# Interface mutations in a minibinder against a thioredoxin-like protein

The target is a thioredoxin-like fold domain-containing protein from Bacteroides.

Target sequence: MVEQNISSLLNQDVDRLKGMQILSLDSVVGETEKCVIVYIFNYYDCETCIDKGFEIVNLIDNSKKREYVKVIVSMFHEVTSTQKRNSYRGFIYKDKNDLIRKELRYIPTPVMIIVDNNCRIRDACIFEISQDKKQLDDFIKKCLSIDD

Starting minibinder sequence: GFVRLMLRLFYLARQLMREVDTDQQEAAGKLYNLVRDHLKARLAAGRYDDDEPATDADRAVVDRAANRIKRNAKLLEKHADLLDRALAVIDEIQ

Co-folded model of the target and the binder:
């Protein structure tokens, strides 16, 4: 049996992000005293994984916390069909200069991060074909309670 | 076995994603996602036994990975060592 597997490496990637300051997010986060939830994906990511992330985005967006969720697509790709399919009505920011990806020193996408007002990552969740349900549910609870 | 070799291919593709620049990101990302997604699907189905022989679906994914590496060899030439190591793993699978 191989000592290390994909899930172990993805957990290491998530743990690496915690505490990192991502200055390229400043224009997306804006001025707030509360955490912001940032959903980052590439247009070529697994469609089911992208849609799962939008399900959580829409859950937050439909709550009283809609100003605290931001969606970013990597580069300047147009994702109109993806946005329409997921009924997301907000703005999708573009990382057109690839700065967010480079500062993250790459992380698998789609990824959702909780970022404080200093652009520091407090927690993250990578969306994948097989998902630990408890880990995902715990992350969703954090997202829904970020102003508490 | 197949799972162990696919994990090595995954490690190489992950390393490539960490090293590529902006103009290479899409090519590297598509390779990485192909390998990651297939392995995650196998793990979700409980198929992580290294002694299990590669299926036709497994070989198709490996062929697609090889084709992506070869098609993008010029674009990724600064990372030829990683690509060569990935092709060597693919050859060992086959």
């Amino acid at each position: 049996m191989v000592e290390q597997n994909i899930s172990s490496l993805l957990n290491q990637d998530v743990d690496r992000l915690k505490g990192m300051q991502i200055l390229s997010l400043d224009s997306v986060v804006g001025e707030t005293e509360k955490c912001v939830i940032v959903y980052i994906f590439n247009y070529y990511d697994c469609e089911t994984c992208i849609d799962k992330g939008f399900e959580i985005v829409n859950l937050i967006d439909n709550s009283k916390k809609r100003e605290y969720v931001k969606v970013i697509v990597s580069m300047f790709h147009e994702v109109t069909s993806t946005q329409k399919r997921n009924s997301y009505r907000g703005f999708i920011y573009k990382d057109k200069n690839d700065l967010i990806r480079k500062e993250l020193r790459y992380i698998p996408t789609p990824v959702m991060i909780i970022v404080d007002n200093n652009c520091r990552i407090r927690d993250a969740c990578i969306f994948e074909i097989s998902q630990d349900k408890k880990q995902l549910d715990d992350f969703i609870k954090k997202c829904l309670s970020i102003d508490d | 076995g197949f799972v162990r070799l696919m994990l090595r291919l995954f490690y190489l593709a992950r390393q490539l994603m960490r090293e590529v620049d902006t103009d290479q990101q899409e090519a590297a990302g598509k390779l990485y996602n192909l390998v990651r997604d297939h392995l995650k699907a196998r793990l979700a189905a409980g198929r992580y036994d290294d002694d299990e022989p590669a299926t036709d679906a497994d070989r198709a994914v490996v062929d697609r990975a090889a084709n992506r590496i070869k098609r993008n060899a010029k674009l990724l030439e600064k990372h030829a060592d990683l690509l060569d190591r990935a092709l060597a793993v693919i050859d060992e699978i086959q």

All structures and mutational effects described here come from computation, not from experiment.

## Binder helix 2 and the adjoining loop

The first design carries G29F in binder helix 2 and is a far poorer predicted binder than the start. Glycine only grazes target Y44, and with phenylalanine the complex cannot be modelled reliably. The ring may be hard to accommodate in this starting interface, although no contacts are available to confirm it.

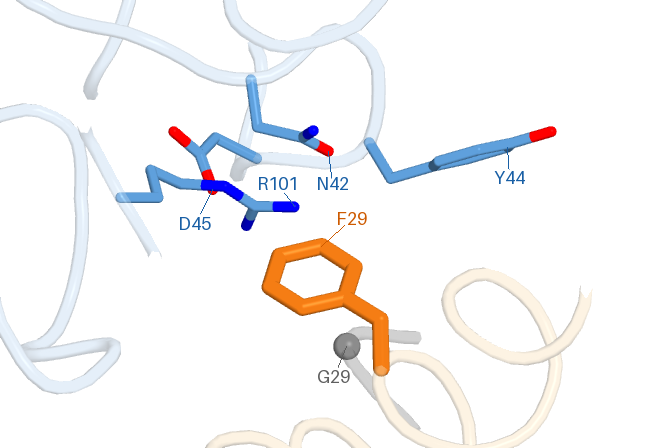
G29F beside target N42, Y44, D45 and R101, with the old side chain gray, the new one orange and target residues blue. Throughout, dashed lines are the polar contacts of just the one model drawn; the text goes by what most predictions agree on, which may be fewer bonds.

With L39Y+A44Q, further along helix 2, predicted affinity is much lower. Binder L39 originally rests against target I6, while A44 just reaches target S130. Both replacements add bulk, but without a dependable pose neither can be singled out.

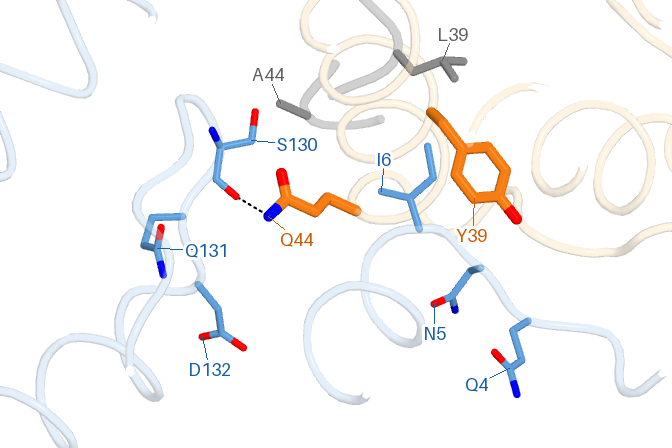
L39Y+A44Q with target Q4 to I6 and S130 to D132.

Q25S+A44T, in the same helix, is inferior by the score. Binder Q25 hydrogen-bonds to target Y44 and lies against target R101. Serine keeps the R101 contact but bonds to Y44 through its backbone, and T44 remains as peripheral as alanine. The shorter serine may fill its site less well, though its effect is not isolated.

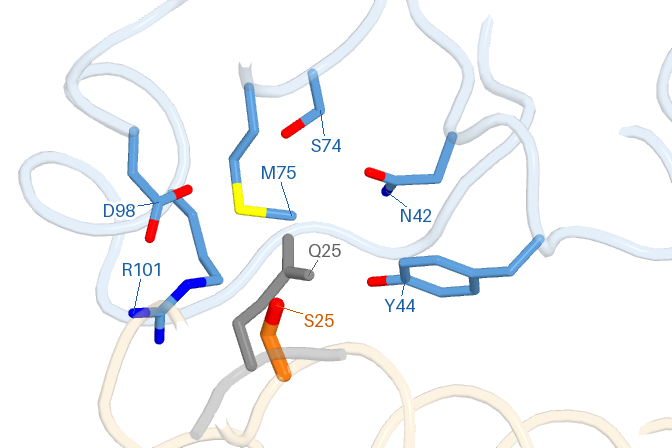
Q25S among target Y44, M75, D98 and R101.

T22Y, at the beginning of helix 2, is predicted to destabilize the complex greatly. Threonine sits against target M75 and D98 and hydrogen-bonds to D98 and K102. Tyrosine retains M75 but trades those bonds for one to the target F76 backbone, while binder R36 loses its bond to target T109. A compact hydroxyl-bearing side chain appears better matched to this charged site.

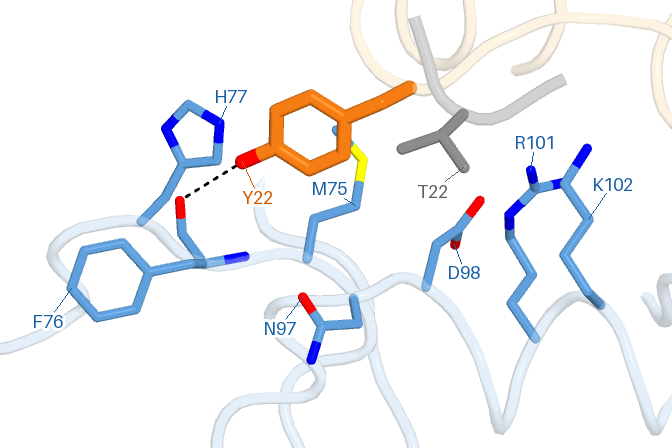
T22Y with target M75, F76, D98 and K102.

The D21E+R36Y design is far inferior by the score. Beforehand, D21 in the binder loop forms a salt bridge with target K102, and R36 in helix 2 bonds to the target T109 backbone. The mutant has no reliable placement. Glutamate keeps the charge but changes its reach, whereas tyrosine removes a flexible, charged donor, so either could contribute.

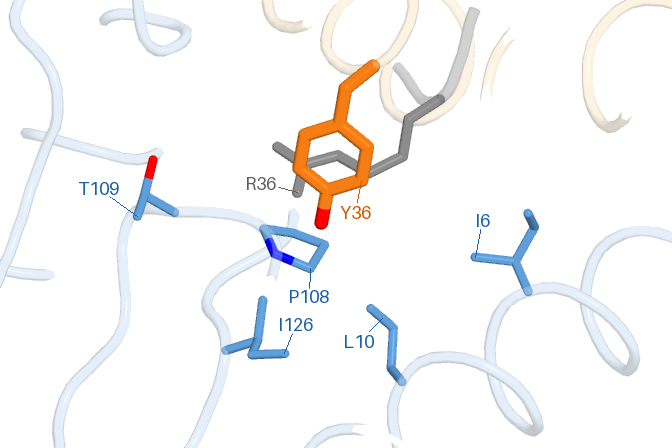
R36Y near target I6, P108, T109 and I126.

Y32R, midway along helix 2, lowers predicted affinity. The tyrosine ring lies against target Y106 and P108, whereas arginine pairs with target E31 in a different binding arrangement. This suggests that ring packing helps hold the binder in place. The starting sequence remains the best design so far.

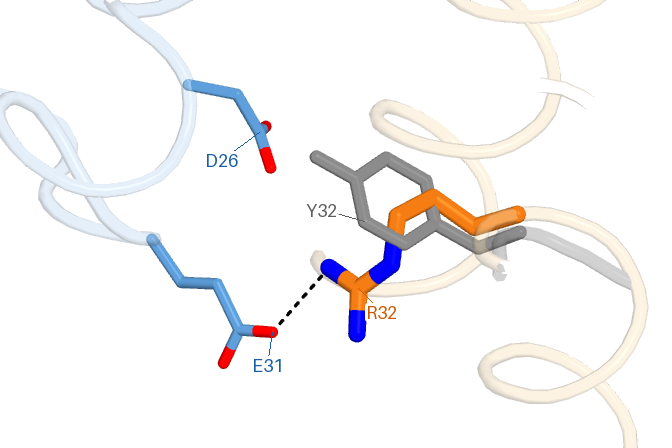
Y32R with target D26 and E31, the old binder superposed on the new pose.

## Binder helix 1 and its partner helix

M17N+K40S, with one mutation in each helix, gives a better predicted binder. Methionine packing against target Y106 gives way to a hydrogen bond from N17 to that residue's backbone. Binder K40 had contacted target I6 and formed a salt bridge with E128, while serine only skims target E128 to S130. Binder R36 also gains a bond to the target F127 backbone, perhaps because serine leaves more room. The credit cannot be divided, and both mutations are carried forward.

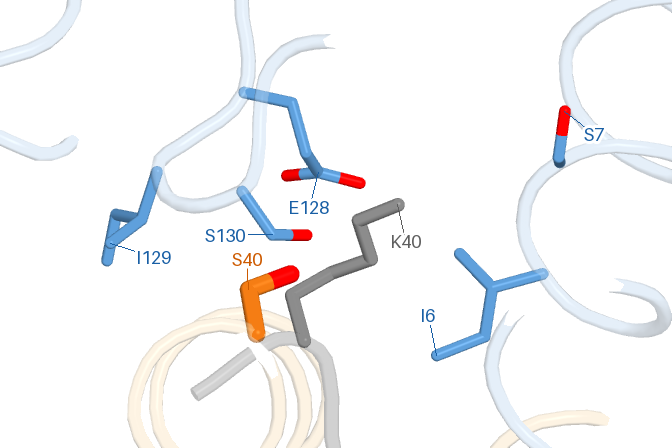
K40S beside target I6, S7, E128, I129 and S130.

Added to this design, F10T+N33S is predicted to destabilize the complex. In helix 1, F10 packs against target L9, but threonine makes no lasting contact. In helix 2, N33 hydrogen-bonds to target D45 and the Y44 backbone, both of which serine scarcely reaches. Each replacement seems too short for its partners.

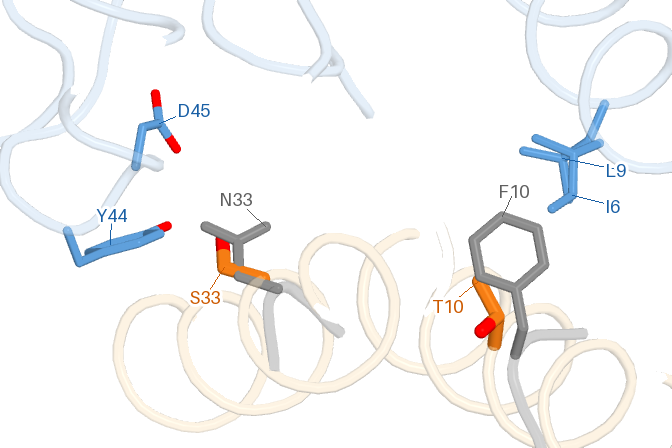
F10T+N33S with target I6, L9, Y44 and D45.

Predicted affinity is lower for R14W+R36K. Tryptophan in helix 1 preserves the contact with target L9, but the salt bridge to target D13 becomes a hydrogen bond. Lysine loses the bonds that binder R36 makes to the target T109 and F127 backbones, along with its salt bridge to E128. Positive charge alone apparently cannot reproduce the contacts of arginine's branched head, although either mutation may account for the decline.

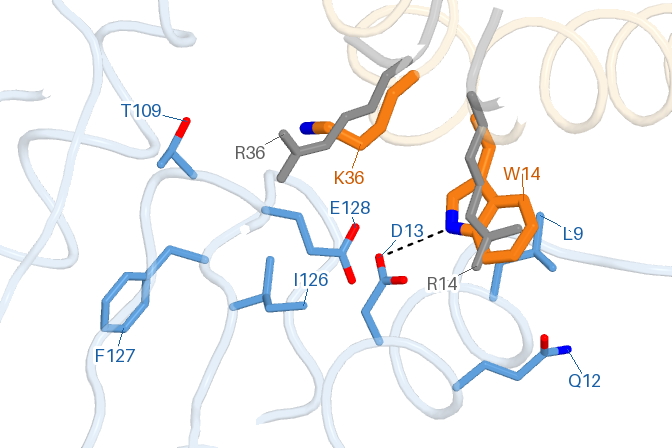
R14W+R36K with target L9, D13, T109, F127 and E128.

G29F+R36Y, both in helix 2, makes a much poorer predicted binder, for which no trustworthy complex emerges. The pair adds bulk beside target Y44 and removes the arginine that links target T109, F127 and E128. How much each change costs is unresolved.

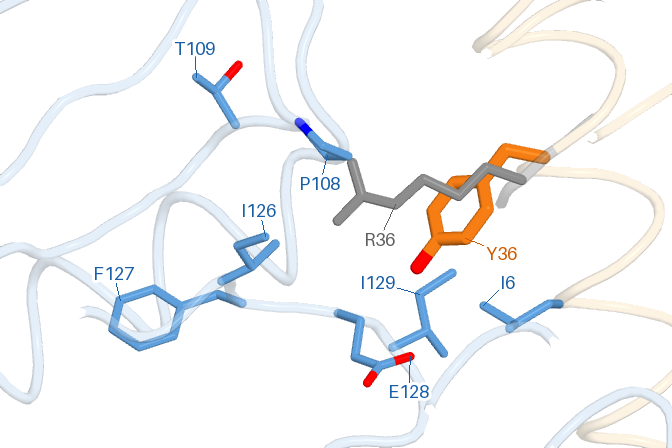
R36Y among target P108, T109, F127 and E128.

Y11F, in helix 1, is superior by the score and joins the best design so far. Tyrosine had rested against target L9, while phenylalanine, which lacks only the hydroxyl, has no consistent partner in this model. Elsewhere, binder N17 and R18 settle against target Y106 and the binder V20 backbone bonds to target R101, but two hydrogen bonds to Y106 disappear. The contacts do not clearly explain the gain.

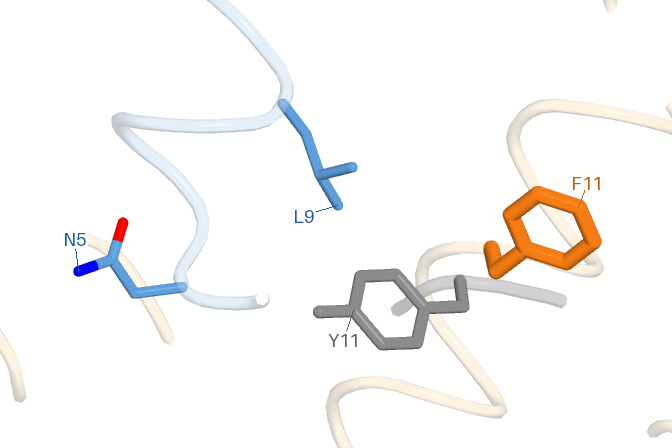
Y11F next to target N5 and L9.

## The target's N-terminus and the surfaces around S130 and R101

S40K+A41S, which returns lysine to helix 2, is predicted to destabilize the complex severely. In the best design so far, binder S40 hydrogen-bonds to the target I129 and S130 backbones and the S130 side chain. Lysine instead contacts target L10 and pairs with E128, while position 41 stays marginal. The binder shifts and loses packing against target L9 and M75, suggesting that the salt bridge does not make up for serine's short bonds.

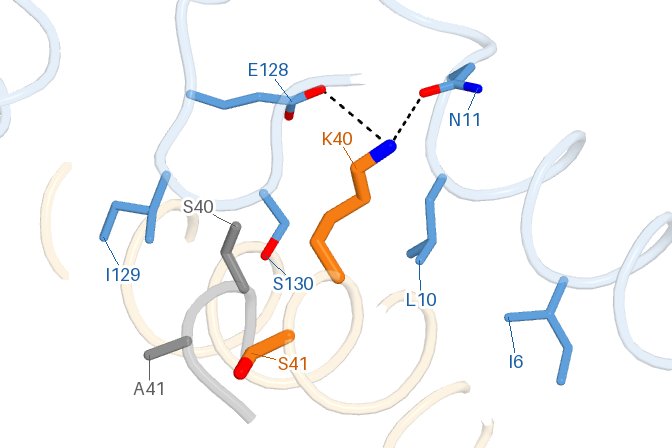
S40K+A41S with target L10, E128, I129 and S130.

The L7Y+D21N design is a poorer predicted binder. In helix 1, L7 only brushes target Q4 to I6, whereas tyrosine reaches target L9 and bonds to the E3 backbone. In the binder loop, asparagine removes a negative charge near target D98 but also forfeits the salt bridge to K102, and the neighbouring V20 loses its bond to target R101. The losses at the loop may outweigh the new tyrosine contacts.

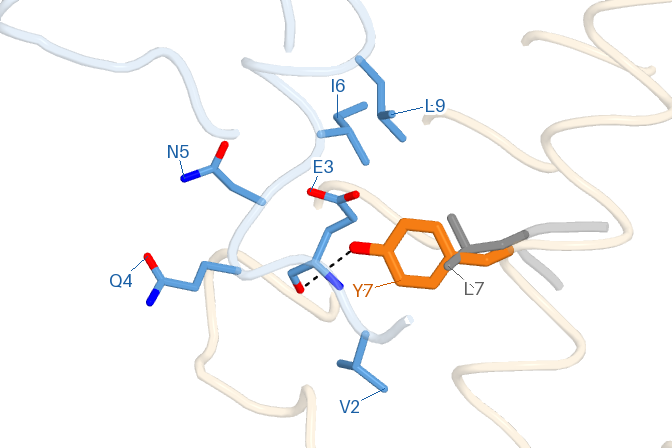
L7Y alongside target V2 to I6 and L9.

For Q25F+S40K, toward opposite ends of helix 2, predicted affinity is far lower. The hydrogen bonds from binder Q25 to target Y44 and from S40 to target I129 and S130 all vanish. The binder docks differently, with K40 against target L23 and F25 lacking a stable partner. Releasing both polar attachments together may permit this rearrangement.

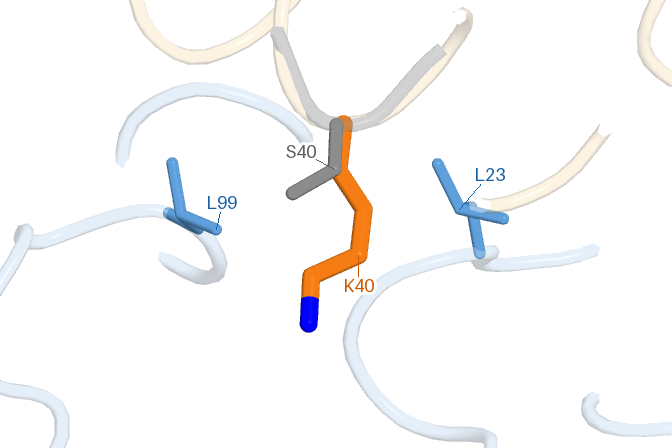
S40K with target L23 and L99, the old binder overlaid on the new pose.

Q25F+L43E, also in helix 2, is predicted to stabilize the complex. Phenylalanine gives up the bond to target Y44 but stays against R101. Where L43 merely lay against target S130, glutamate also contacts N5 and hydrogen-bonds to the I6 and S7 backbones and the S7 side chain. These residues begin a target helix, where exposed amide groups suit a carboxylate. Such helix capping is a plausible source of the gain, though E43 is never tested alone. Both mutations are kept.

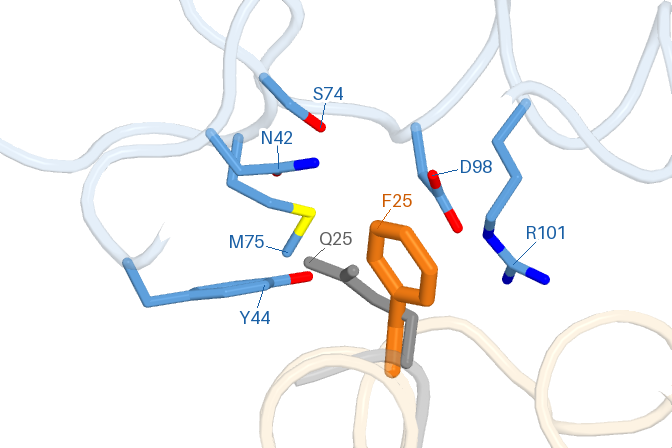
Q25F among target Y44, M75, D98 and R101.

T22P+S40K is inferior by the score to the best design so far. Proline touches target K102 but has no hydroxyl to maintain threonine's bonds to D98 and K102. Lysine gains a salt bridge with target E128 and a bond to S7, at the expense of serine's bonds to the I129 and S130 backbones. Binder R36 also lets go of target F127, consistent with crowding by lysine, although both sites may contribute.

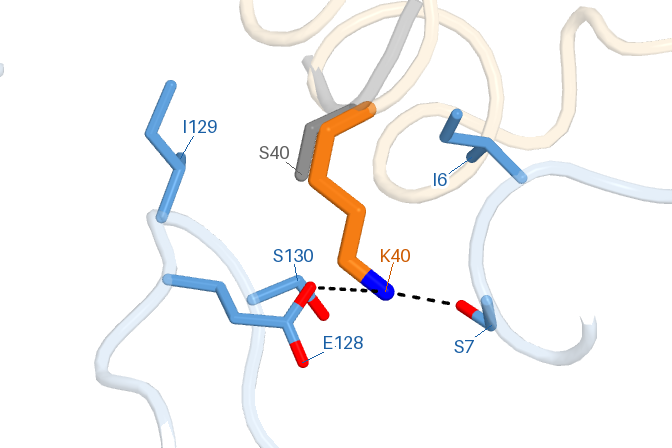
S40K beside target I6, S7, E128, I129 and S130.

G29F+Y48W leaves predicted affinity essentially unchanged and is not adopted. Here F29 fits against target N42, Y44 and D45. In the loop after helix 2, where tyrosine only grazed target V2, W48 covers V2, Q4 and N5 and bonds to the Q4 backbone. Binder E26 and K30, however, lose their bonds to target Y43, possibly cancelling these gains. A ring at position 29 can therefore be accommodated, perhaps owing to W48 or to the mutations already retained.

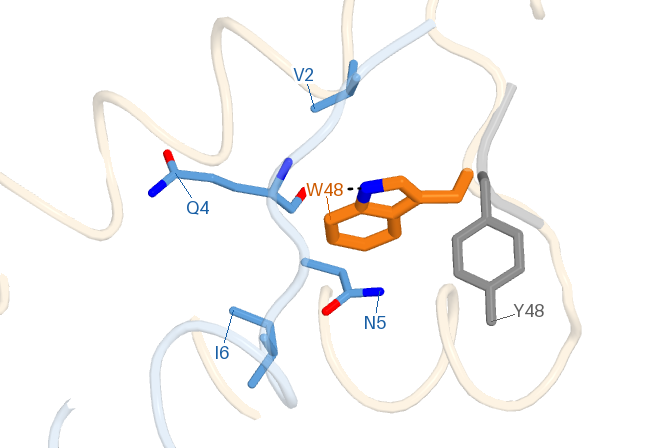
Y48W with target V2, Q4, N5 and I6.

## The interface as a whole

The best design overall carries Y11F+M17N+Q25F+K40S+L43E. It is a far better predicted binder than the start, and its interface is modelled with confidence.

Final sequence: GFVRLMLRLFFLARQLNREVDTDQFEAAGKLYNLVRDHLSAREAAGRYDDDEPATDADRAVVDRAANRIKRNAKLLEKHADLLDRALAVIDEIQ

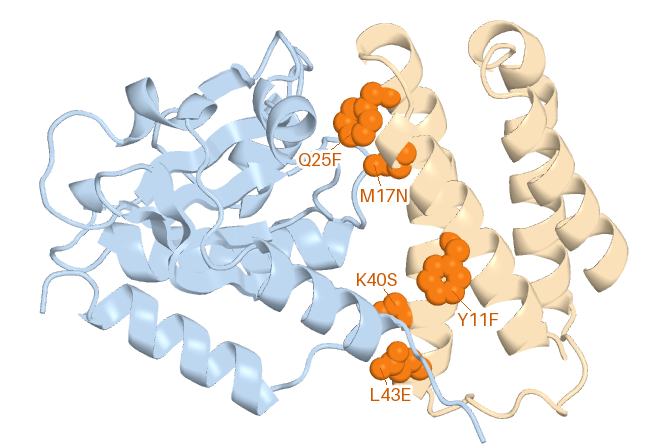
The final complex, with the target pale blue, the binder pale orange and side chains that differ from the start as orange spheres.

The predictions favor a binder whose second helix carries polar side chains of well-matched length, several directed at the target backbone. These include threonine at position 22 for target D98 and K102, asparagine at 33 for target D45, arginine at 36 for target T109 and F127, serine at 40 for target E128 to S130, and glutamate at 43 for target I6 and S7. Of these, only position 22 is tested alone, so the others are inferred from paired mutations and their contacts. Binder E26 and K30 add bonds to target Y43.

Around this network, the models favor aromatic packing, with binder Y32 against target Y106 and F10 and F11 by target L9, which both contact in the final complex. Binder N17 and F25 sit by target R101, but each is favored only as part of a pair.

The predictions argue against tyrosine at binder position 22 and arginine at 32. They also disfavor designs that replace D21 or R36, shorten F10 and N33, or restore lysine at 40, despite the salt bridge it can form. Phenylalanine at 29 is at best tolerated. Extra bulk or additional contacts seem to offer little when they displace well-placed hydrogen bonds.